# A helical minibinder against a GDYXXLXY domain protein

The surface covered by the binder had two parts: a long, largely hydrophobic helix near the target's N-terminus, and a neighbouring patch of strands and loops rich in charged residues. The target was a GDYXXLXY domain-containing protein from Paenochrobactrum, and the binder was a 65-residue pair of helices joined by a loop.

Target sequence: MKMSAKYLYGAAVVTALLQTGVLFAGIEKRAQILRYGQDIVVQTSRVDPRDLMRGDYVILGYDFSEFAQSAVKDATDDYSGDVYVAVKKGDDGLWHMSRASIKPFDDLSADEVQIKGETVYPIWLQSGGNVRLRFGVERYYVPEGEGLAIEGELSENNITAILAVSKEGIAQIKALQNKGAKMYQEPLY

Starting binder sequence: SEELEILRFLLKIMKENEEKLKKFEKRQFPEPSSSEEKKEKKFYEELLKISEFVIKRVEEYLEEN

Structure prediction before any mutation:
């Protein structure tokens, strides 16, 4: 069925405006975190090889992604949901986990930043094991063919990440560094 | 005609925006983990489907005229 030229013009204009609006909103949301968030620098590590699957991104491990369940304040058995992790800048210039809770912290010190994570599986207090969290900064896309070299540097603990963290605890990867030198910078665009 | 040139301009914009939307979706939602992320990813996918439909109709019209 052939559309009238007027309806086709209208559809094209509406589509272009909608595409533009959605792009702008998404880019601006991310850009606000990158511009106005608190920057932290964190050590990354290679994730267990059984979890590796892709050649066009790397999987970044963090020390605050897995730790003892007993460290999660106010955790209850069978809990699934948000877990907030407070990190502090150490003498090495890297930020490390200090404490965790299922509720946002209302008593953060000036040298603490909280990051909002989500449980990968429910907390089972009886197991005595670890909690595992995701923060949305576990995957980083790299040019094709560069993944293996980066994973080698990850295994040697040479990769750190600069994360921008919003007041709400939402993190974005701002840059990756190899031995302190930036190797990838996230565009706002 | 001028109407056809405007439509060619809109087609260019829609195609460029579609490419940007695909890159943004892949980067932001490679494997969504929450119901909110899954809804957001689905929204982008539906917008891409609508975009491809309109682009195809504009291309067909331009080939006929």

Every structure here was predicted, and every verdict on binding was computed from those models rather than measured. Each candidate was made by editing the incumbent, the best binder up to that point, and was compared with it.

## The second helix and the approach to the loop

The combination Lys26→Glu, Leu47→Glu and Glu64→Lys was predicted to leave the interaction with the target essentially alone. The charge reversals removed salt bridges from position 26 to target Asp56 and from position 64 to target Lys2. In the second helix, Glu47 kept leucine's contact with target Val22 but not with Leu18. A new bridge from binder Glu40 to target Lys29 may have offset the losses. The starting design remained the incumbent.

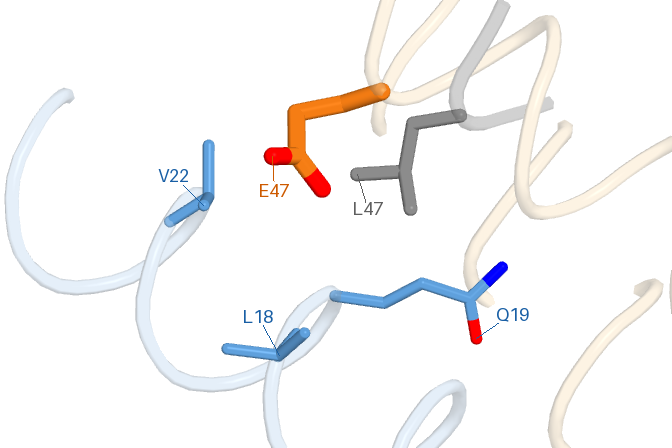
Leu47→Glu beside target Leu18, Gln19 and Val22, with the old side chain gray, the new one orange and target residues blue. Throughout, dashed lines are the polar contacts of just the one model drawn; some don't hold up in repeat predictions, and the text doesn't count them.

With Gln28→Tyr, Glu31→Pro and Arg57→Gln, the binder was expected to bind about as tightly. Tyr28, like glutamine, only grazed target Arg30. In the loop, proline gave up glutamate's salt bridges to target Arg54 and Arg139, while Gln57 in the second helix settled against target Met3. The edits were not kept.

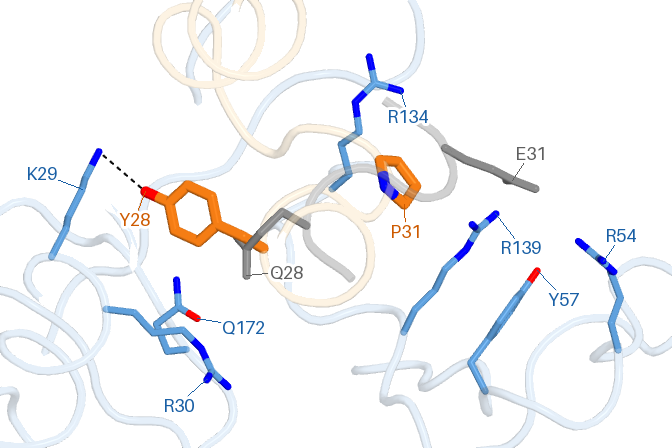
Glu31→Pro and Gln28→Tyr near target Arg30, Arg54, Arg134 and Arg139.

Arg27→Lys, near the end of the first helix, helped predicted binding. Lysine preserved the salt bridge to target Glu186 and added packing against target Arg30, despite their like charges. Farther along, binder Ser35 and Glu36 gained polar contacts with target Glu118 and Lys116, respectively, while Glu31 lost its bridge to target Arg139. The smaller cationic group may have let this region seat better. This candidate became the incumbent.

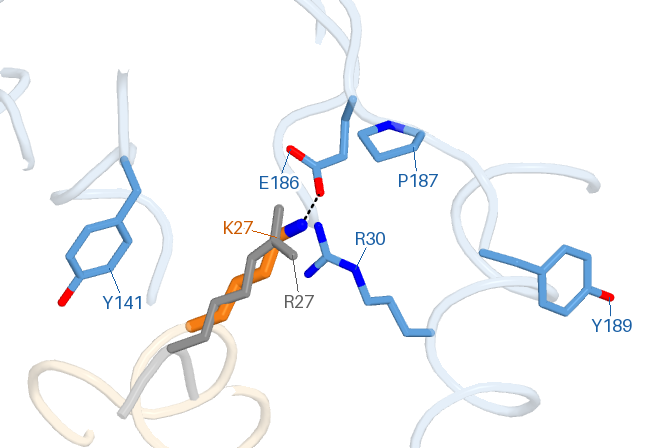
Arg27→Lys among target Arg30, Tyr141 and Glu186.

## The helix faces and the connecting loop

Together, Leu21→Phe, Pro30→Val, Glu31→Gln and Tyr44→Phe made the binder bind worse in the prediction. Phe21 added target Val22 to leucine's contacts with Gln19 and Leu23, and Phe44 lay against target Val22 as tyrosine had. Val30 and Gln31 both rested on target Arg139. These contacts did not explain the decline, and the candidate was discarded.

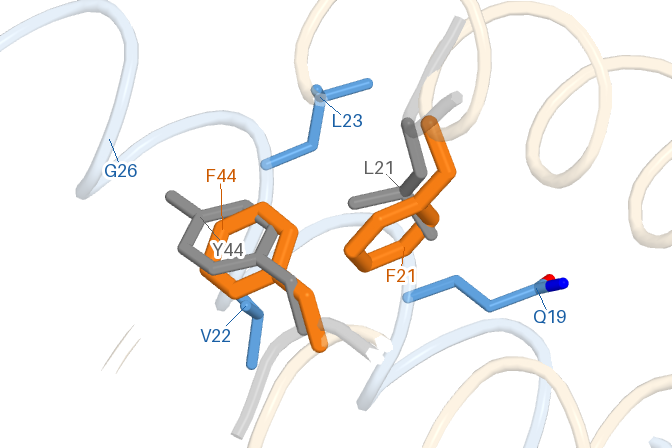
Leu21→Phe and Tyr44→Phe facing target Gln19, Val22 and Leu23.

When Glu2→Met, Gln28→His and Ser34→Thr were introduced, predicted binding improved. Position 2 had no lasting target contact before or after. His28 retained glutamine's hydrogen bond to target Arg30 and also packed against it, while the loop's position 34 moved from target Glu118 to Arg134. Binder Phe24 gained contact with target Arg30 too. Rings can lie favorably along arginine's flat guanidinium group, which may have helped, although no edit was tested alone. All three were carried forward.

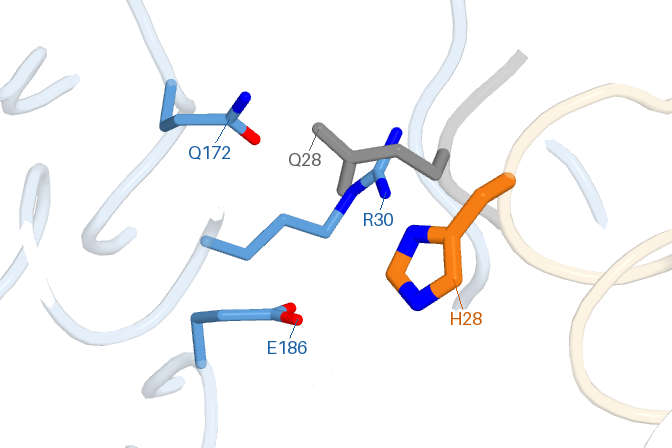
Gln28→His beside target Arg30, Gln172 and Glu186.

The variant carrying Glu25→Lys, Pro30→Gly, Glu31→Pro and Glu63→Ala was a stronger predicted binder than the incumbent. Positions 25 and 63 stayed clear of the target. Position 30 exchanged packing on target Tyr57 for a backbone hydrogen bond to target Arg139. Position 31, which had regained its salt bridge to Arg139, traded it for a backbone bond to Tyr57, and binder Pro32 gained packing on target Ile59 and Arg134.

Flexible glycine beside rigid proline may have reshaped the loop to fit. Glu31→Pro had brought no gain among different edits earlier, so any benefit probably depended on context. This candidate became the incumbent.

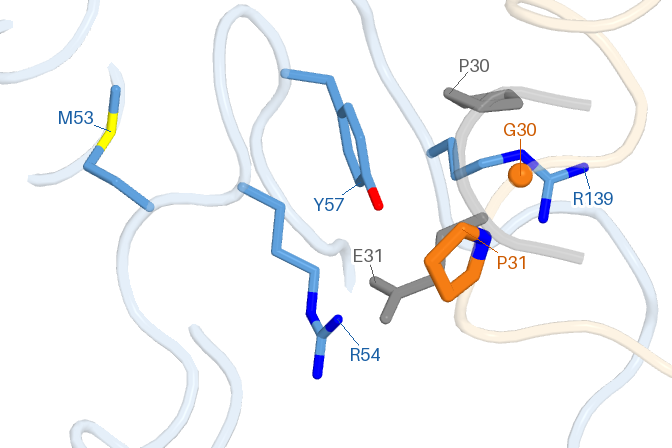
Pro30→Gly and Glu31→Pro near target Arg54, Tyr57 and Arg139.

## The interface rim and loop position 33

Arg57→Glu was predicted to leave the interaction much as it was. Both side chains merely brushed target Met1, Met3 and Leu8, so charge probably mattered little at this edge. Binder Glu64 recovered a salt bridge to target Lys2, but the incumbent stood.

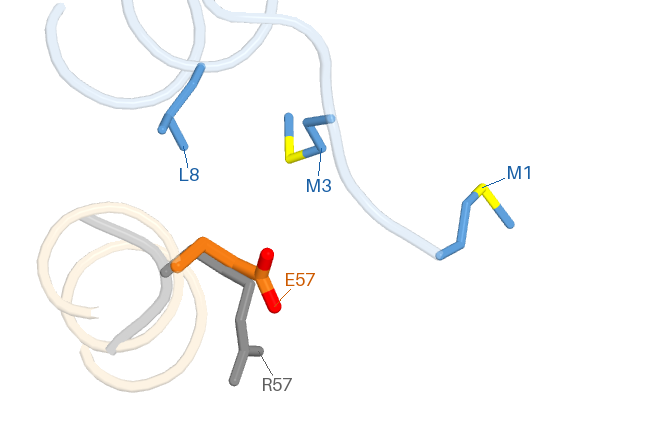
Arg57→Glu near target Met1, Met3 and Leu8.

With Ser33→Asp, the binder was expected to bind about as tightly. An acid might seem suited to target Arg134 and Arg139, but aspartate hardly reached either and lost the backbone hydrogen bond that serine had made to Arg134. Binder Glu40 gained a bridge to target Arg30. Serine was retained.

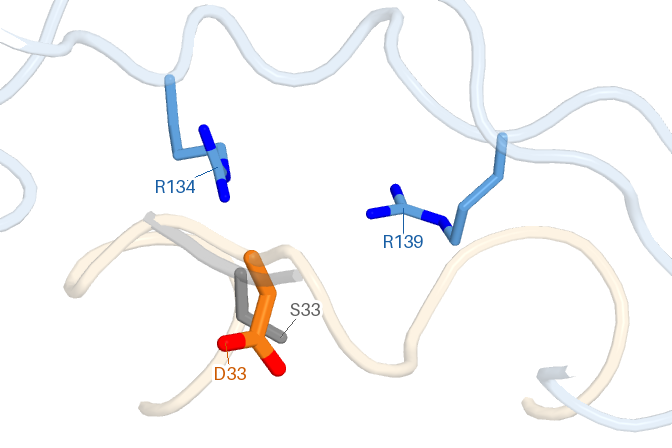
Ser33→Asp beside target Arg134 and Arg139.

The set Glu3→Ala, Ser33→Glu and Tyr61→Glu was neutral for predicted binding. Where glutamate had scarcely made contact, Ala3 packed on target Tyr9 and hydrogen-bonded to it through the backbone, but binder Ile6 lost that partner. Glu33 gave up the bond to target Arg134. Near the binder's far end, Glu61 kept tyrosine's contact with target Leu8 but not Ala5. None was adopted.

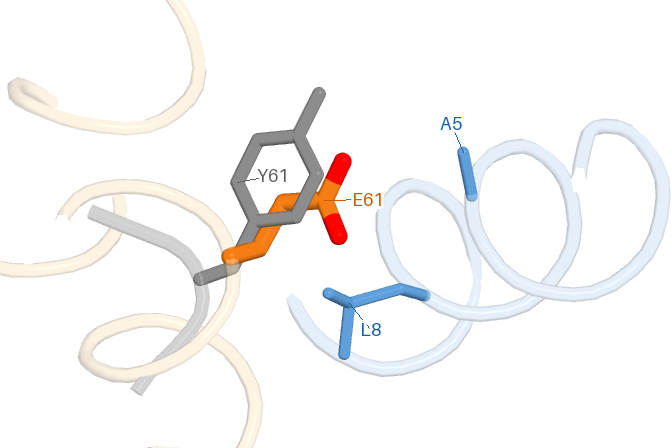
Tyr61→Glu beside target Ala5 and Leu8.

## The first helix and the charged patch

In combination, Met14→Ser, Lys27→Gly, Pro31→Ala and Ser35→Asn made the modelled binder bind far worse. Met14 had spanned target Ala12, Thr15, Ala16 and Gln19, whereas the short, polar serine made only hydrogen bonds to Gln19. Gly27 lost the salt bridge to target Glu186 and most contact with Tyr141. Ala31 and Asn35 let go of target Tyr57 and Glu118, and binder His28 and Gly30 lost hydrogen bonds as well. Stripping both parts of the interface at once probably caused the drop, but no single edit could be blamed. The candidate was rejected.

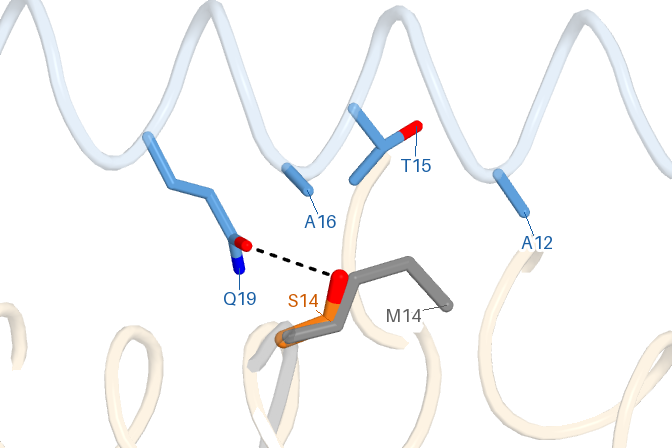
Met14→Ser facing target Ala12, Thr15, Ala16 and Gln19.

When Ser33→Glu was introduced alone, predicted binding stayed about the same. Although longer than aspartate, glutamate also just skimmed target Arg134 and Arg139 and lost the backbone bond to Arg134. New contacts from binder Glu40 to target Arg30 and binder Tyr44 to the backbone of target Val22 may have compensated. Serine again stayed.

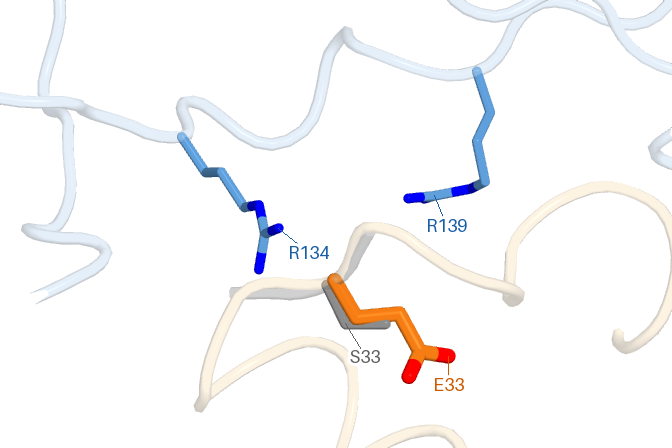
Ser33→Glu beside target Arg134 and Arg139.

The Leu10→His, Glu36→Arg and Glu37→Met variant was much like the incumbent in predicted binding. In the first helix, His10 kept leucine's contacts with target Ala12 and Val13 but lost Tyr9. Position 36 remained marginal, and position 37 exchanged a salt bridge to target Arg139 for packing on Gly136. Binder His28, Gly30 and Pro31 lost their existing backbone bonds, while Pro31 formed one to target Arg139, suggesting that the loop had more than one workable arrangement. The incumbent stood.

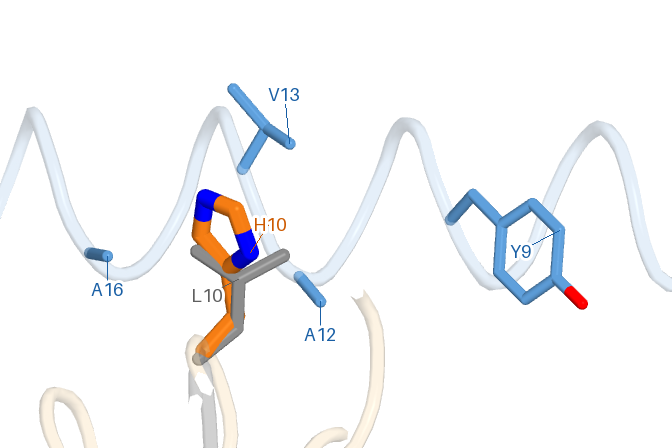
Leu10→His beside target Tyr9, Ala12 and Val13.

## Side chains along the target helix and its flank

Leu47→Ile was predicted to leave the interaction about as strong. Isoleucine, equally large and hydrophobic, covered target Leu18 and Val22 just as leucine had. Since a candidate with glutamate here had also been tolerated, the position appeared permissive. Leucine was kept.

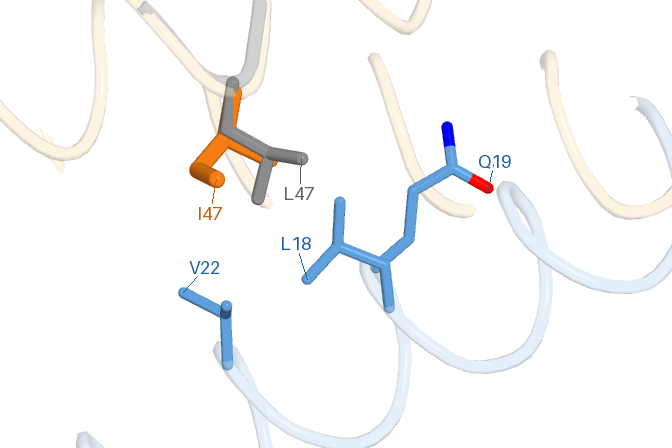
Leu47→Ile against target Leu18, Gln19 and Val22.

With Glu3→Ala, Lys26→Glu, Phe43→Met and Tyr61→Glu, the binder was expected to bind about as tightly. Ala3 again engaged target Tyr9, and Glu61 again lost target Ala5. Glu26 forfeited the bridge to target Asp56 and packing on Tyr141, but kept a backbone hydrogen bond to Tyr141, which needs no particular side chain. Met43 largely lost the ring's contact with target Val22. The edits were dropped.

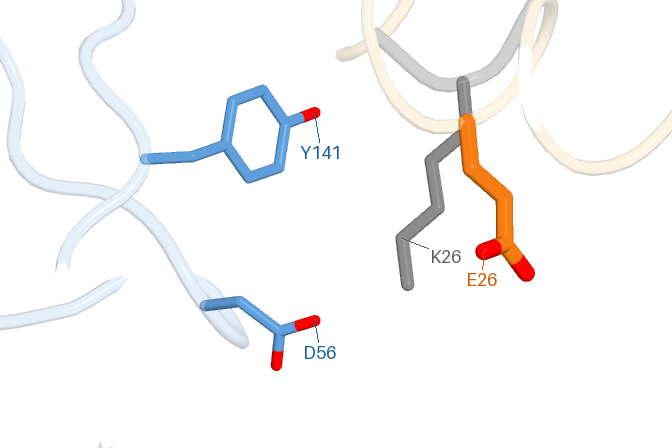
Lys26→Glu beside target Asp56 and Tyr141.

The group Ile6→Val, Lys20→Arg, Glu36→Ala and Glu40→Thr was neutral for predicted binding. The two conservative edits in the first helix preserved packing, Val6 on target Tyr9 and Arg20 on target Leu23. Ala36 shed only a glancing contact, while Thr40 lost a salt bridge to target Lys29, evidently dispensable in this setting. The incumbent was unchanged.

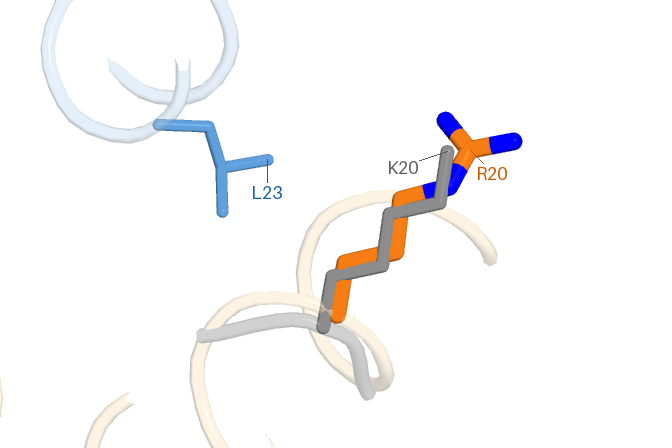
Lys20→Arg against target Leu23.

## What the target asked of a binder

The best design carried Glu2→Met, Glu25→Lys, Arg27→Lys, Gln28→His, Pro30→Gly, Glu31→Pro, Ser34→Thr and Glu63→Ala. It was predicted to bind far better than the starting design, with a confidently modelled interface.

Final binder sequence: SMELEILRFLLKIMKENEEKLKKFKKKHFGPPSTSEEKKEKKFYEELLKISEFVIKRVEEYLAEN

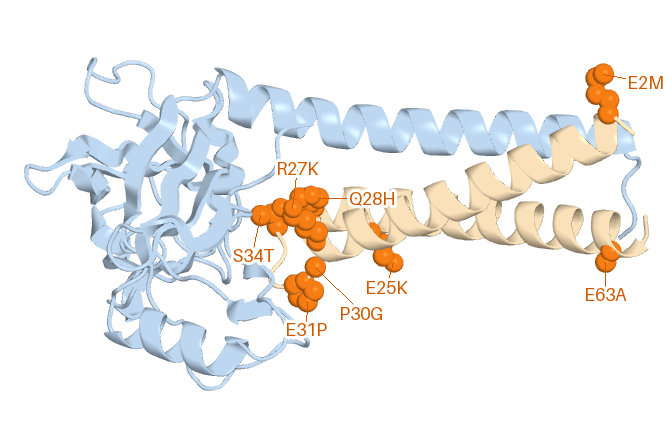
The final complex, with the target pale blue, the binder pale orange and side chains that differ from the start as orange spheres.

Along the target helix, the predictions favored a mostly hydrophobic face. Binder Leu10, Met14, Leu21 and Phe24 covered it from Tyr9 to Arg30, supported by Phe43, Tyr44, Leu47, Val54 and Val58. Polar Asn17 and Ser51 supplied hydrogen bonds to target Thr20 and Gln19, respectively.

At the charged patch, they favored lysine over arginine at binder position 27, opposite target Glu186, the only gain traced to one edit. The other favored sets placed His28 against target Arg30, Gly30 and Pro31 with their backbones bonded to target Arg139 and Tyr57, and Thr34 on target Arg134. Small, polar Ser35 bonded to target Glu118.

Acids at binder position 33 and charge reversal at 57 offered no predicted gain. The changes to avoid were the combined replacement of Leu21, Pro30, Glu31 and Tyr44 and, above all, losing the long nonpolar side chain at 14 together with the contacts at 27, 31 and 35.